The target was an HPt (histidine phosphotransfer) domain-containing protein from Kordiimonadaceae. Its binding site comprised a largely helical face and the adjoining N-terminal loop, and the binder was an 87-residue minibinder.

Target sequence: MPQGDGDFSYADDEELVEQFVSWTSEAVEELKGIVTELSGQELKTDAKSDRIYDLTHNIKGMGGSFNFPLMTTAGSSLCNYIKNLGEGVTVSRKVVEAHVRVFEVVLQHKIQGDGGEKGQALQTRLSNIIAEET

Starting binder sequence: SRDEIIRRAREEMEIMLAEMREKLGDRIPQKLLDLIEKMAKKSFKSLKKKIRNNEHLTEEEAQKMAAAFIDKLKAFIEELEDPGDDQ

Here is the predicted structure of the unmutated complex.
């Protein structure tokens, strides 16, 4: 039986949705800054990959509460990519940049819900980029 | 009583939110912690209304609702604490 009874679902609360969007936008800008640092340098996995993971994990964890499952899907994809890297392996700039772009598009267009075929295409694109970079 | 059930649930929520800030304050931005507190307090306000406004609710059912709210909040905070497997 479907039970939409407010178990930490806040998609209808315009004020809280805007606060989530504001925070997530700041997180995305920080991720973009890290992407810039990756493009010209070999980075230590411990410091930069930990920060990417933490920001992404928070986006993933919060997205479901506001009916942004594409944030959850893309966040899970990036977290799993980082978690499955071998010790000493640097994160791929391409992989991180592609996931950050998905977060950005979802925010810019406030894409709530699973996005249907577009959502599936985004997930397939991210999987393909990860496969190309491994 | 229903009021006592509500009071205890509020107190437990406030303790959990304070513990969240203590444990996660170095890892999670203050803006996000503030948002989580607003989310929890809004859900608690909804819980309070459901408990007070449902004439057919027994005290045992009210206690189960309050406990379920606390369990869900705990699980949400624990998921943020532990960046474990996403599988």
């Amino acid at each position: 039986m479907p039970q939409g009874d407010g178990d930490f679902s806040y998609a209808d609360d315009e004020e809280l949705v805007e606060q989530f969007v504001s925070w997530t936008s700041e997180a995305v800008e920080e991720l973009k800054g890290i992407v810039t640092e990756l493009s010209g340098q070999e980075l230590k996995t411990d410091a930069k990959s930990d920060r990417i993971y933490d920001l992404t994990h928070n986006i993933k964890g919060m997205g479901g509460s506001f009916n942004f499952p594409l944030m959850t899907t893309a966040g899970s994809s990036l977290c799993n990519y980082i978690k499955n890297l071998g010790e000493g392996v640097t994160v791929s700039r391409k992989v991180v940049e592609a996931h950050v772009r998905v977060f950005e598009v979802v925010l810019q267009h406030k894409i709530q819900g699973d996005g249907g075929e577009k959502g599936q295409a985004l997930q397939t694109r991210l999987s393909n980029i990860i496969a190309e970079e491994t | 009583s229903r009021d006592e059930i509500i009071r205890r649930a509020r107190e437990e929520m406030e303790i959990m939110l304070a513990e969240m800030r203590e444990k996660l304050g170095d890892r999670i931005p203050q803006k996000l912690l503030d948002l989580i507190e607003k989310m929890a307090k809004k859900s608690f306000k909804s819980l309070k209304k459901k408990i007070r406004n449902n004439e057919h609710l027994t005290e045992e059912e009210a206690q189960k609702m309050a406990a379920a709210f606390i369990d869900k909040l705990k699980a949400f905070i624990e998921e943020l604490e532990d960046p474990g497997d996403d599988q």

All structures and outcomes described here were computed, and may not reflect real binding. The starting design, which met the target mainly through its second and third helices, served as the first baseline.

## Mutant 1: L35T

The predicted effect of L35T on affinity was strongly detrimental. Leu35, in binder helix 2, had rested against the target's Leu16, Gln19, Phe20, Met62 and Phe66, and the mutant could not be placed reliably. Threonine, being shorter and more polar, probably could not fill this largely hydrophobic pocket.

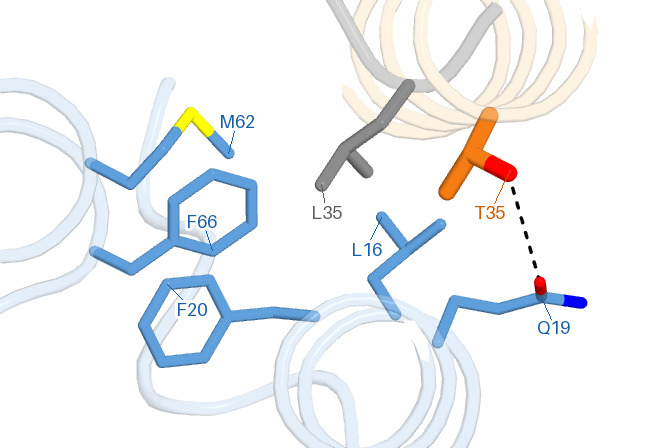
L35T near target Leu16, Gln19, Phe20, Met62 and Phe66, with the old side chain gray, the new one orange and target residues blue. Only one of the repeated predictions is pictured each time, with dashes for its possible hydrogen bonds; the discussion ignores those that don't recur across predictions.

## Mutant 2: L35W and D82Q

With L35W and D82Q, the complex was predicted to be far less tight than the baseline, and no dependable binding arrangement emerged. Tryptophan may have been too bulky for the pocket leucine had occupied. Binder Asp82, in the C-terminal loop, had only grazed target His57, which made position 35 the likelier cause, although the edits were not separated.

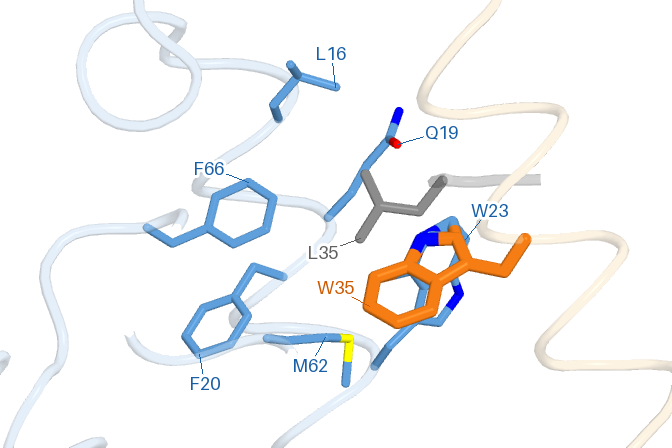
L35W with target Leu16, Gln19, Phe20, Trp23, Met62 and Phe66.

## Mutant 3: L35D

Introducing L35D brought a steep decline in predicted binding, and the binder's position became uncertain. Burying a carboxylate beside the target's Phe20, Met62 and Phe66 would strip it of water without supplying a countercharge, which plausibly explained the loss.

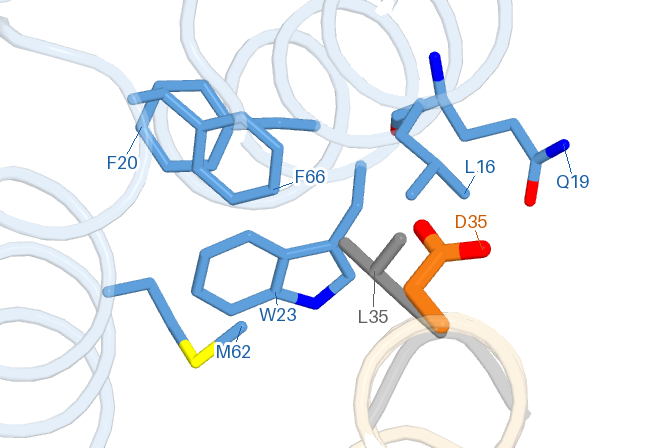
L35D, overlaid on the baseline pose, with target Leu16, Gln19, Phe20, Trp23, Met62 and Phe66.

## Mutant 4: P83Y and G84L

Judged against the baseline, the P83Y and G84L mutant had a far looser predicted hold, with no trustworthy placement. In the binder's C-terminal loop, Pro83 had lain against target Tyr53 and His57 and made a backbone hydrogen bond to Tyr53, while Gly84 had brushed target Tyr53 and Lys83. Proline and glycine favor distinctive backbone shapes, so either replacement might have distorted the loop.

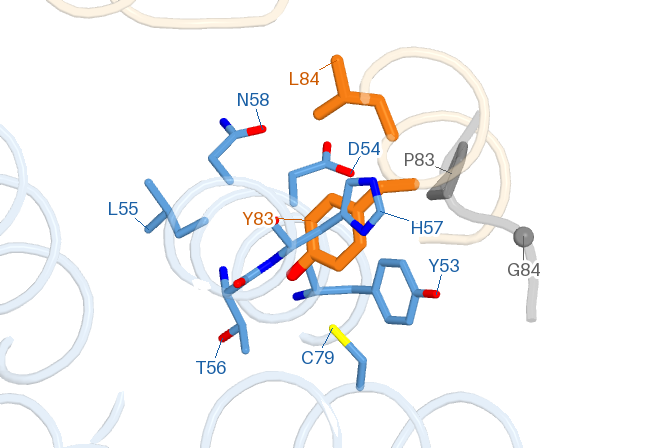
P83Y and G84L, overlaid on the baseline pose, with target Tyr53, His57 and neighboring residues.

## Mutant 5: L35M

Once L35M was made, the modelled interaction was undermined. Met35 kept contact with target Gln19 and Phe20 but not with Leu16, Met62 or Phe66. Binder Met39 now reached Leu16, while binder Lys38 lost its hydrogen bond to Gln19. The setback was milder than for the other replacements here, suggesting that hydrophobicity helped but that leucine's branched shape also mattered.

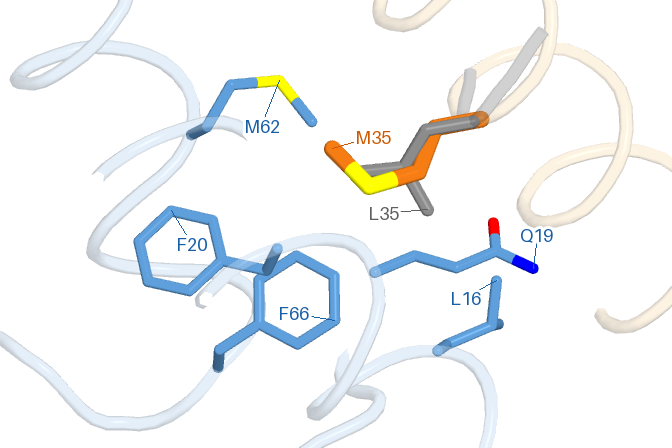
L35M with target Leu16, Gln19, Phe20, Met62 and Phe66.

## Mutant 6: L32K and D86L

The computed effect of L32K and D86L on affinity was severely detrimental, and the complex was left poorly defined. Leu32, in binder helix 2, had nestled against target Trp23, Asn58 and Met62, and Asp86, in the binder's tail, had formed a salt bridge with target Lys60. Adding a charge at the first site or removing one at the second could each have been costly.

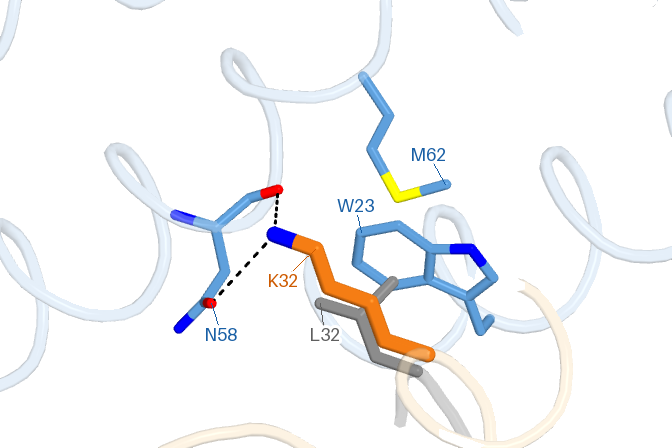
L32K with target Trp23, Asn58 and Met62.

## Mutant 7: L32Y

The L32Y complex was expected to be much less tight than the baseline, and lacked a credible binding geometry. This single edit showed that position 32 was sensitive in its own right. The space beside target Trp23 and Met62 apparently suited a compact aliphatic side chain better than a large ring bearing a hydroxyl.

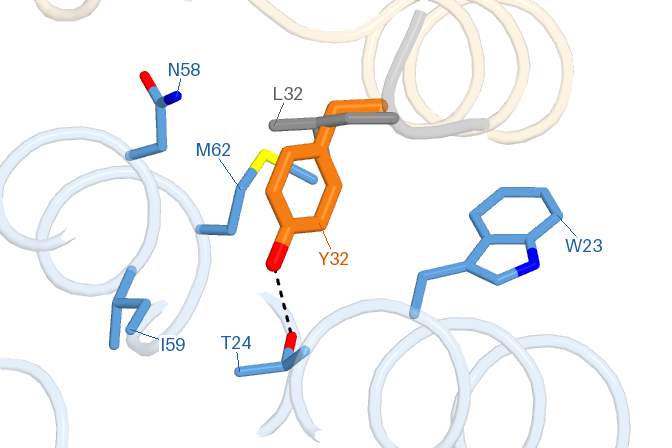
L32Y with target Trp23, Thr24, Asn58, Ile59 and Met62.

## Mutant 8: M39P and K42M

Introducing M39P and K42M caused a large decline in predicted binding, with no well-supported complex. In binder helix 2, Met39 had contacted target Tyr10, Met62 and Phe66 and made a backbone hydrogen bond to Tyr10; Lys42 had lain along Tyr10 and paired with Asp13. Proline could have disrupted the helix, and methionine could not sustain the salt bridge, so either edit may have contributed.

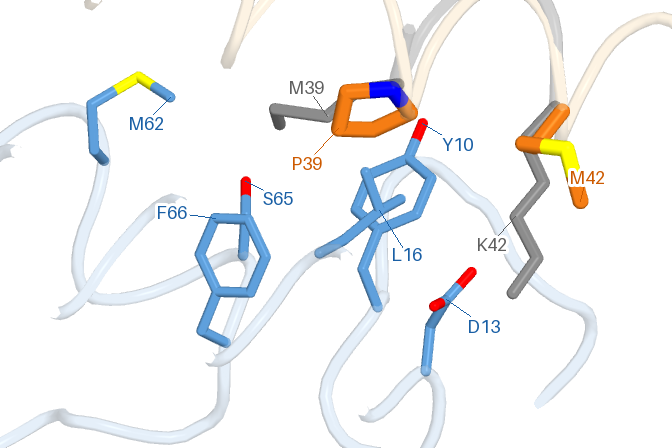
M39P and K42M, overlaid on the baseline pose, with target Tyr10, Asp13, Leu16, Met62, Ser65 and Phe66.

## Mutant 9: M39S and D86V

Relative to the baseline, the M39S and D86V mutant had a much looser modelled hold, and its docking was unresolved. Serine lacked methionine's nonpolar reach toward target Met62 and Phe66, and valine removed the charge that had paired with target Lys60. The contribution of each loss remained unknown.

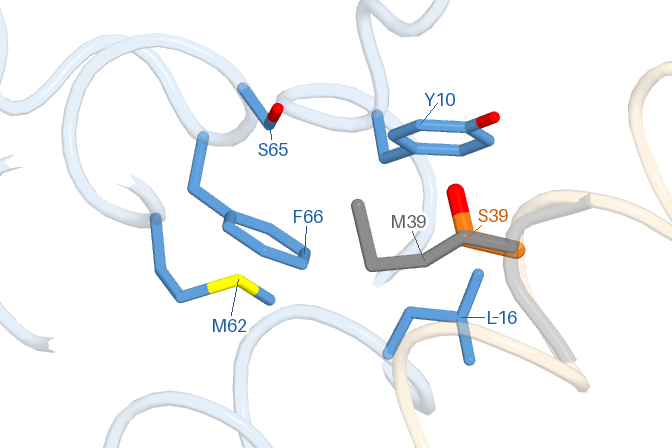
M39S, overlaid on the baseline pose, with target Tyr10, Leu16, Met62, Ser65 and Phe66.

## Mutant 10: E79Y

Once E79Y was made, the predicted interaction was greatly strengthened. Glu79, in binder helix 3, had made a salt bridge with target Lys60 and a backbone hydrogen bond to His57. Tyr79 gave up the salt bridge but kept that bond, settled against Met1, His57 and Gly61, and added hydrogen bonds to the His57 side chain and the backbone of His57 and Gly61. Glycine leaves a helix surface open, which probably let the ring lie close.

Elsewhere, binder Arg27 paired with target Asp54 and binder Asp86 met Tyr53 and His57, while Leu32 lost contact with Asn58. This mutant became the baseline, and later mutants retained Tyr79.

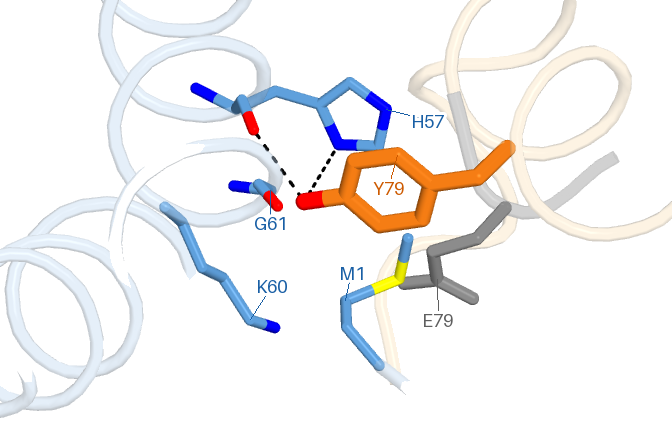
E79Y with target Met1, His57, Lys60 and Gly61.

## Mutant 11: K31S and K72H

No clear effect on affinity was expected from K31S and K72H together. Lys31, in binder helix 2, had contacted target Ser22, Trp23 and Glu26, with a hydrogen bond to Ser22 and a salt bridge to Glu26; serine only skimmed Trp23 and Glu26. The bridge from binder Arg27 to Asp54 also disappeared. In helix 3, His72 kept lysine's contacts with target Pro2 and Phe8 and added a hydrogen bond to the Gln3 backbone. Gains and losses may have cancelled, and the baseline was unchanged.

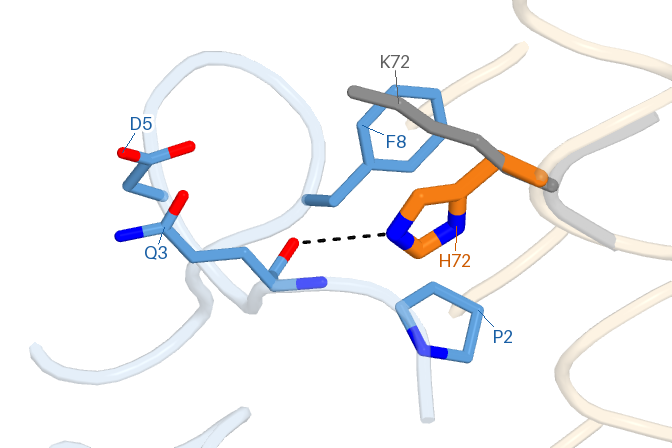
K72H with target Pro2, Gln3, Asp5 and Phe8.

## Mutant 12: K31G and F76I

The complex carrying K31G and F76I was predicted to be less tight than the baseline. Gly31 lost lysine's interactions with target Ser22, Trp23 and Glu26, and Ile76, in binder helix 3, lost phenylalanine's contacts with Met1 and Met62. Binder Leu32 did regain Asn58. The earlier tolerance of serine at position 31 hinted that the missing ring mattered, but glycine could also have destabilized helix 2.

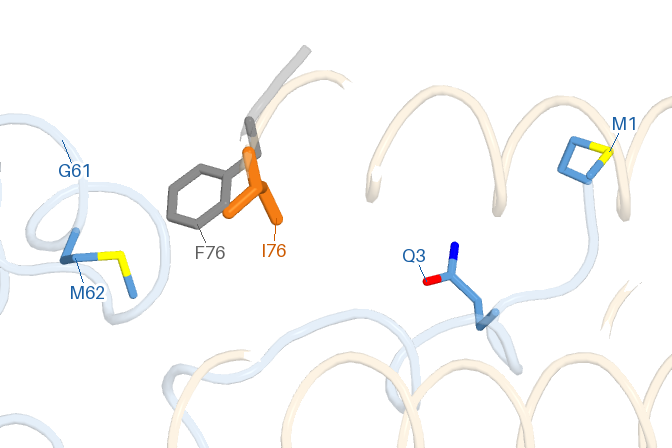
F76I with target Met1, Gln3, Gly61 and Met62.

## Mutant 13: S43D

Introducing S43D produced no appreciable shift in predicted binding. Ser43, in binder helix 2, had hydrogen-bonded to target Tyr10 and the Asp7 backbone. Aspartate kept the Tyr10 bond and exchanged the other for contact with Phe8 and Tyr10. The trade appeared roughly even, and the edit was not retained.

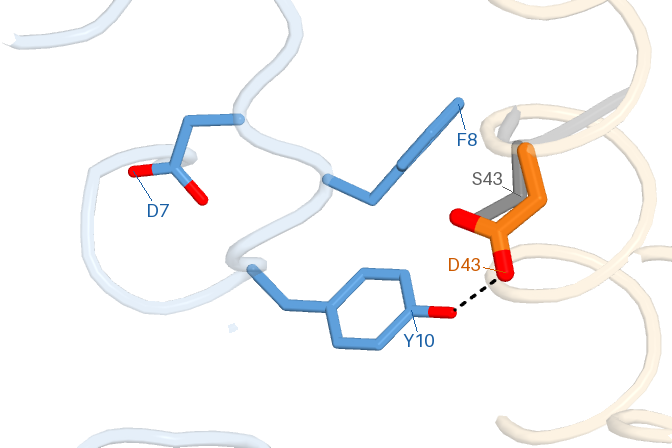
S43D with target Asp7, Phe8 and Tyr10.

## Mutant 14: L80F

Judged against the baseline, the L80F mutant's computed hold was neither firmer nor looser. Leu80, in binder helix 3, had scarcely reached target His57 and Asn58, whereas phenylalanine lay against Asn58, Gly61 and Met62. Binder Leu32 regained Asn58, but Arg27 lost its bridge to Asp54, and Asp86 lost its Tyr53 contact and backbone hydrogen bond to target Lys83. These losses may have offset the added surface, and the baseline stood.

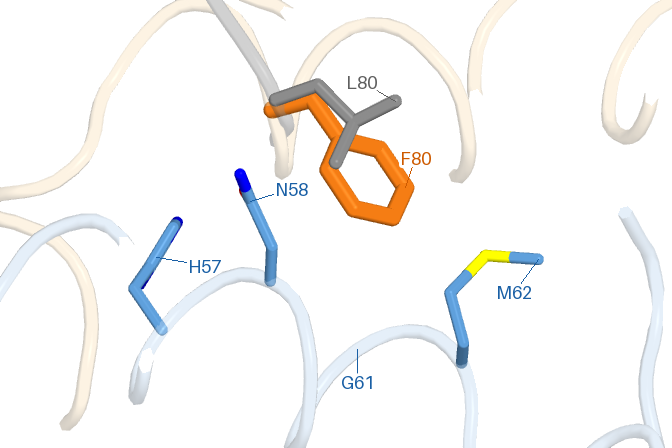
L80F with target His57, Asn58, Gly61 and Met62.

## Mutant 15: L32F and K42R

Once L32F and K42R were made, the modelled interaction was badly undermined. Locally, little changed: Phe32 kept target Trp23 and Met62 and added Asn58, while Arg42 retained Tyr10 and the Asp13 salt bridge, though with less packing against Asp13. Binder Gln87 also reached target Lys83. However, binder Leu35 lost Leu16 and Phe66, and Ile36 lost Met62. In keeping with the L32Y result, the ring may have wedged helix 2 away from the target, although a role for arginine was not excluded.

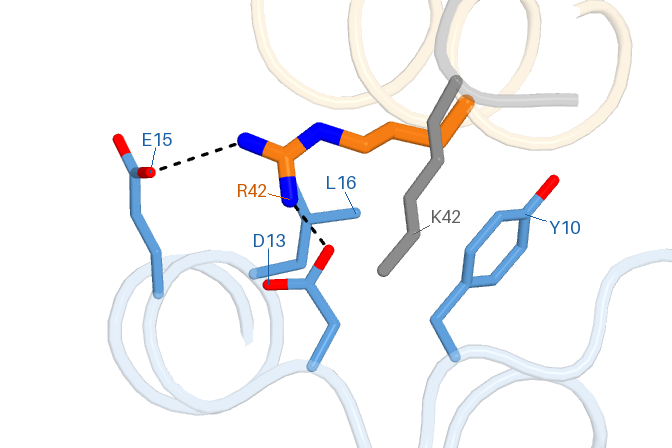
K42R with target Tyr10, Asp13, Glu15 and Leu16.

## Mutant 16: P29S and K72H

The predicted effect of P29S and K72H on affinity was beneficial. Ser29, in the binder loop preceding helix 2, touched target Trp23 as lightly as proline had, and His72 preserved the contacts with Pro2 and Phe8. The only gain was a hydrogen bond from binder Ser46 to target Asp7, so the contacts at the edited sites did not explain the result. Neither edit was tested alone, and both were carried into the new baseline.

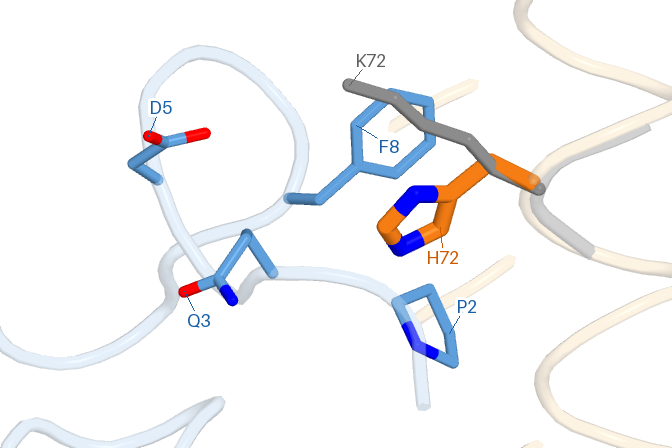
K72H beside target Pro2, Gln3, Asp5 and Phe8.

## The final design and the target's preferences

The best design combined P29S, K72H and E79Y. It was predicted to bind far better than the starting design, through a confidently modelled interface.

Final binder sequence: SRDEIIRRAREEMEIMLAEMREKLGDRISQKLLDLIEKMAKKSFKSLKKKIRNNEHLTEEEAQKMAAAFIDHLKAFIEYLEDPGDDQ

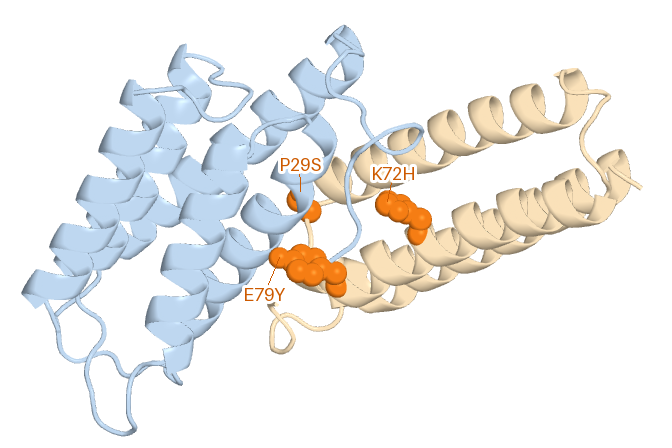
The final complex, with the target pale blue, the binder pale orange and side chains that differ from the start as orange spheres.

The predictions favored a closely fitted hydrophobic core around the target's Phe20, Trp23, Met62 and Phe66. Leucine was preferred at binder positions 32 and 35, supported by Ile36, Met39 and Phe76, although the last two were changed only in paired edits. The clearest gain came from tyrosine at position 79, offering both a ring and hydrogen bonding to target His57 and Gly61.

Around this core, the favored design paired binder Lys31, Lys42 and Lys50 with target Glu26, Asp13 and Asp7, respectively, and binder Asp86 with target Lys60. Position 43 accepted serine or aspartate, and position 80 leucine or phenylalanine. The predictions argued against polar, charged or aromatic residues at positions 32 and 35, and even methionine at 35. More tentatively, they discouraged shortening Met39 or Phe76, placing proline within helix 2, or disturbing Pro83, Gly84 and Asp86 in the binder's tail.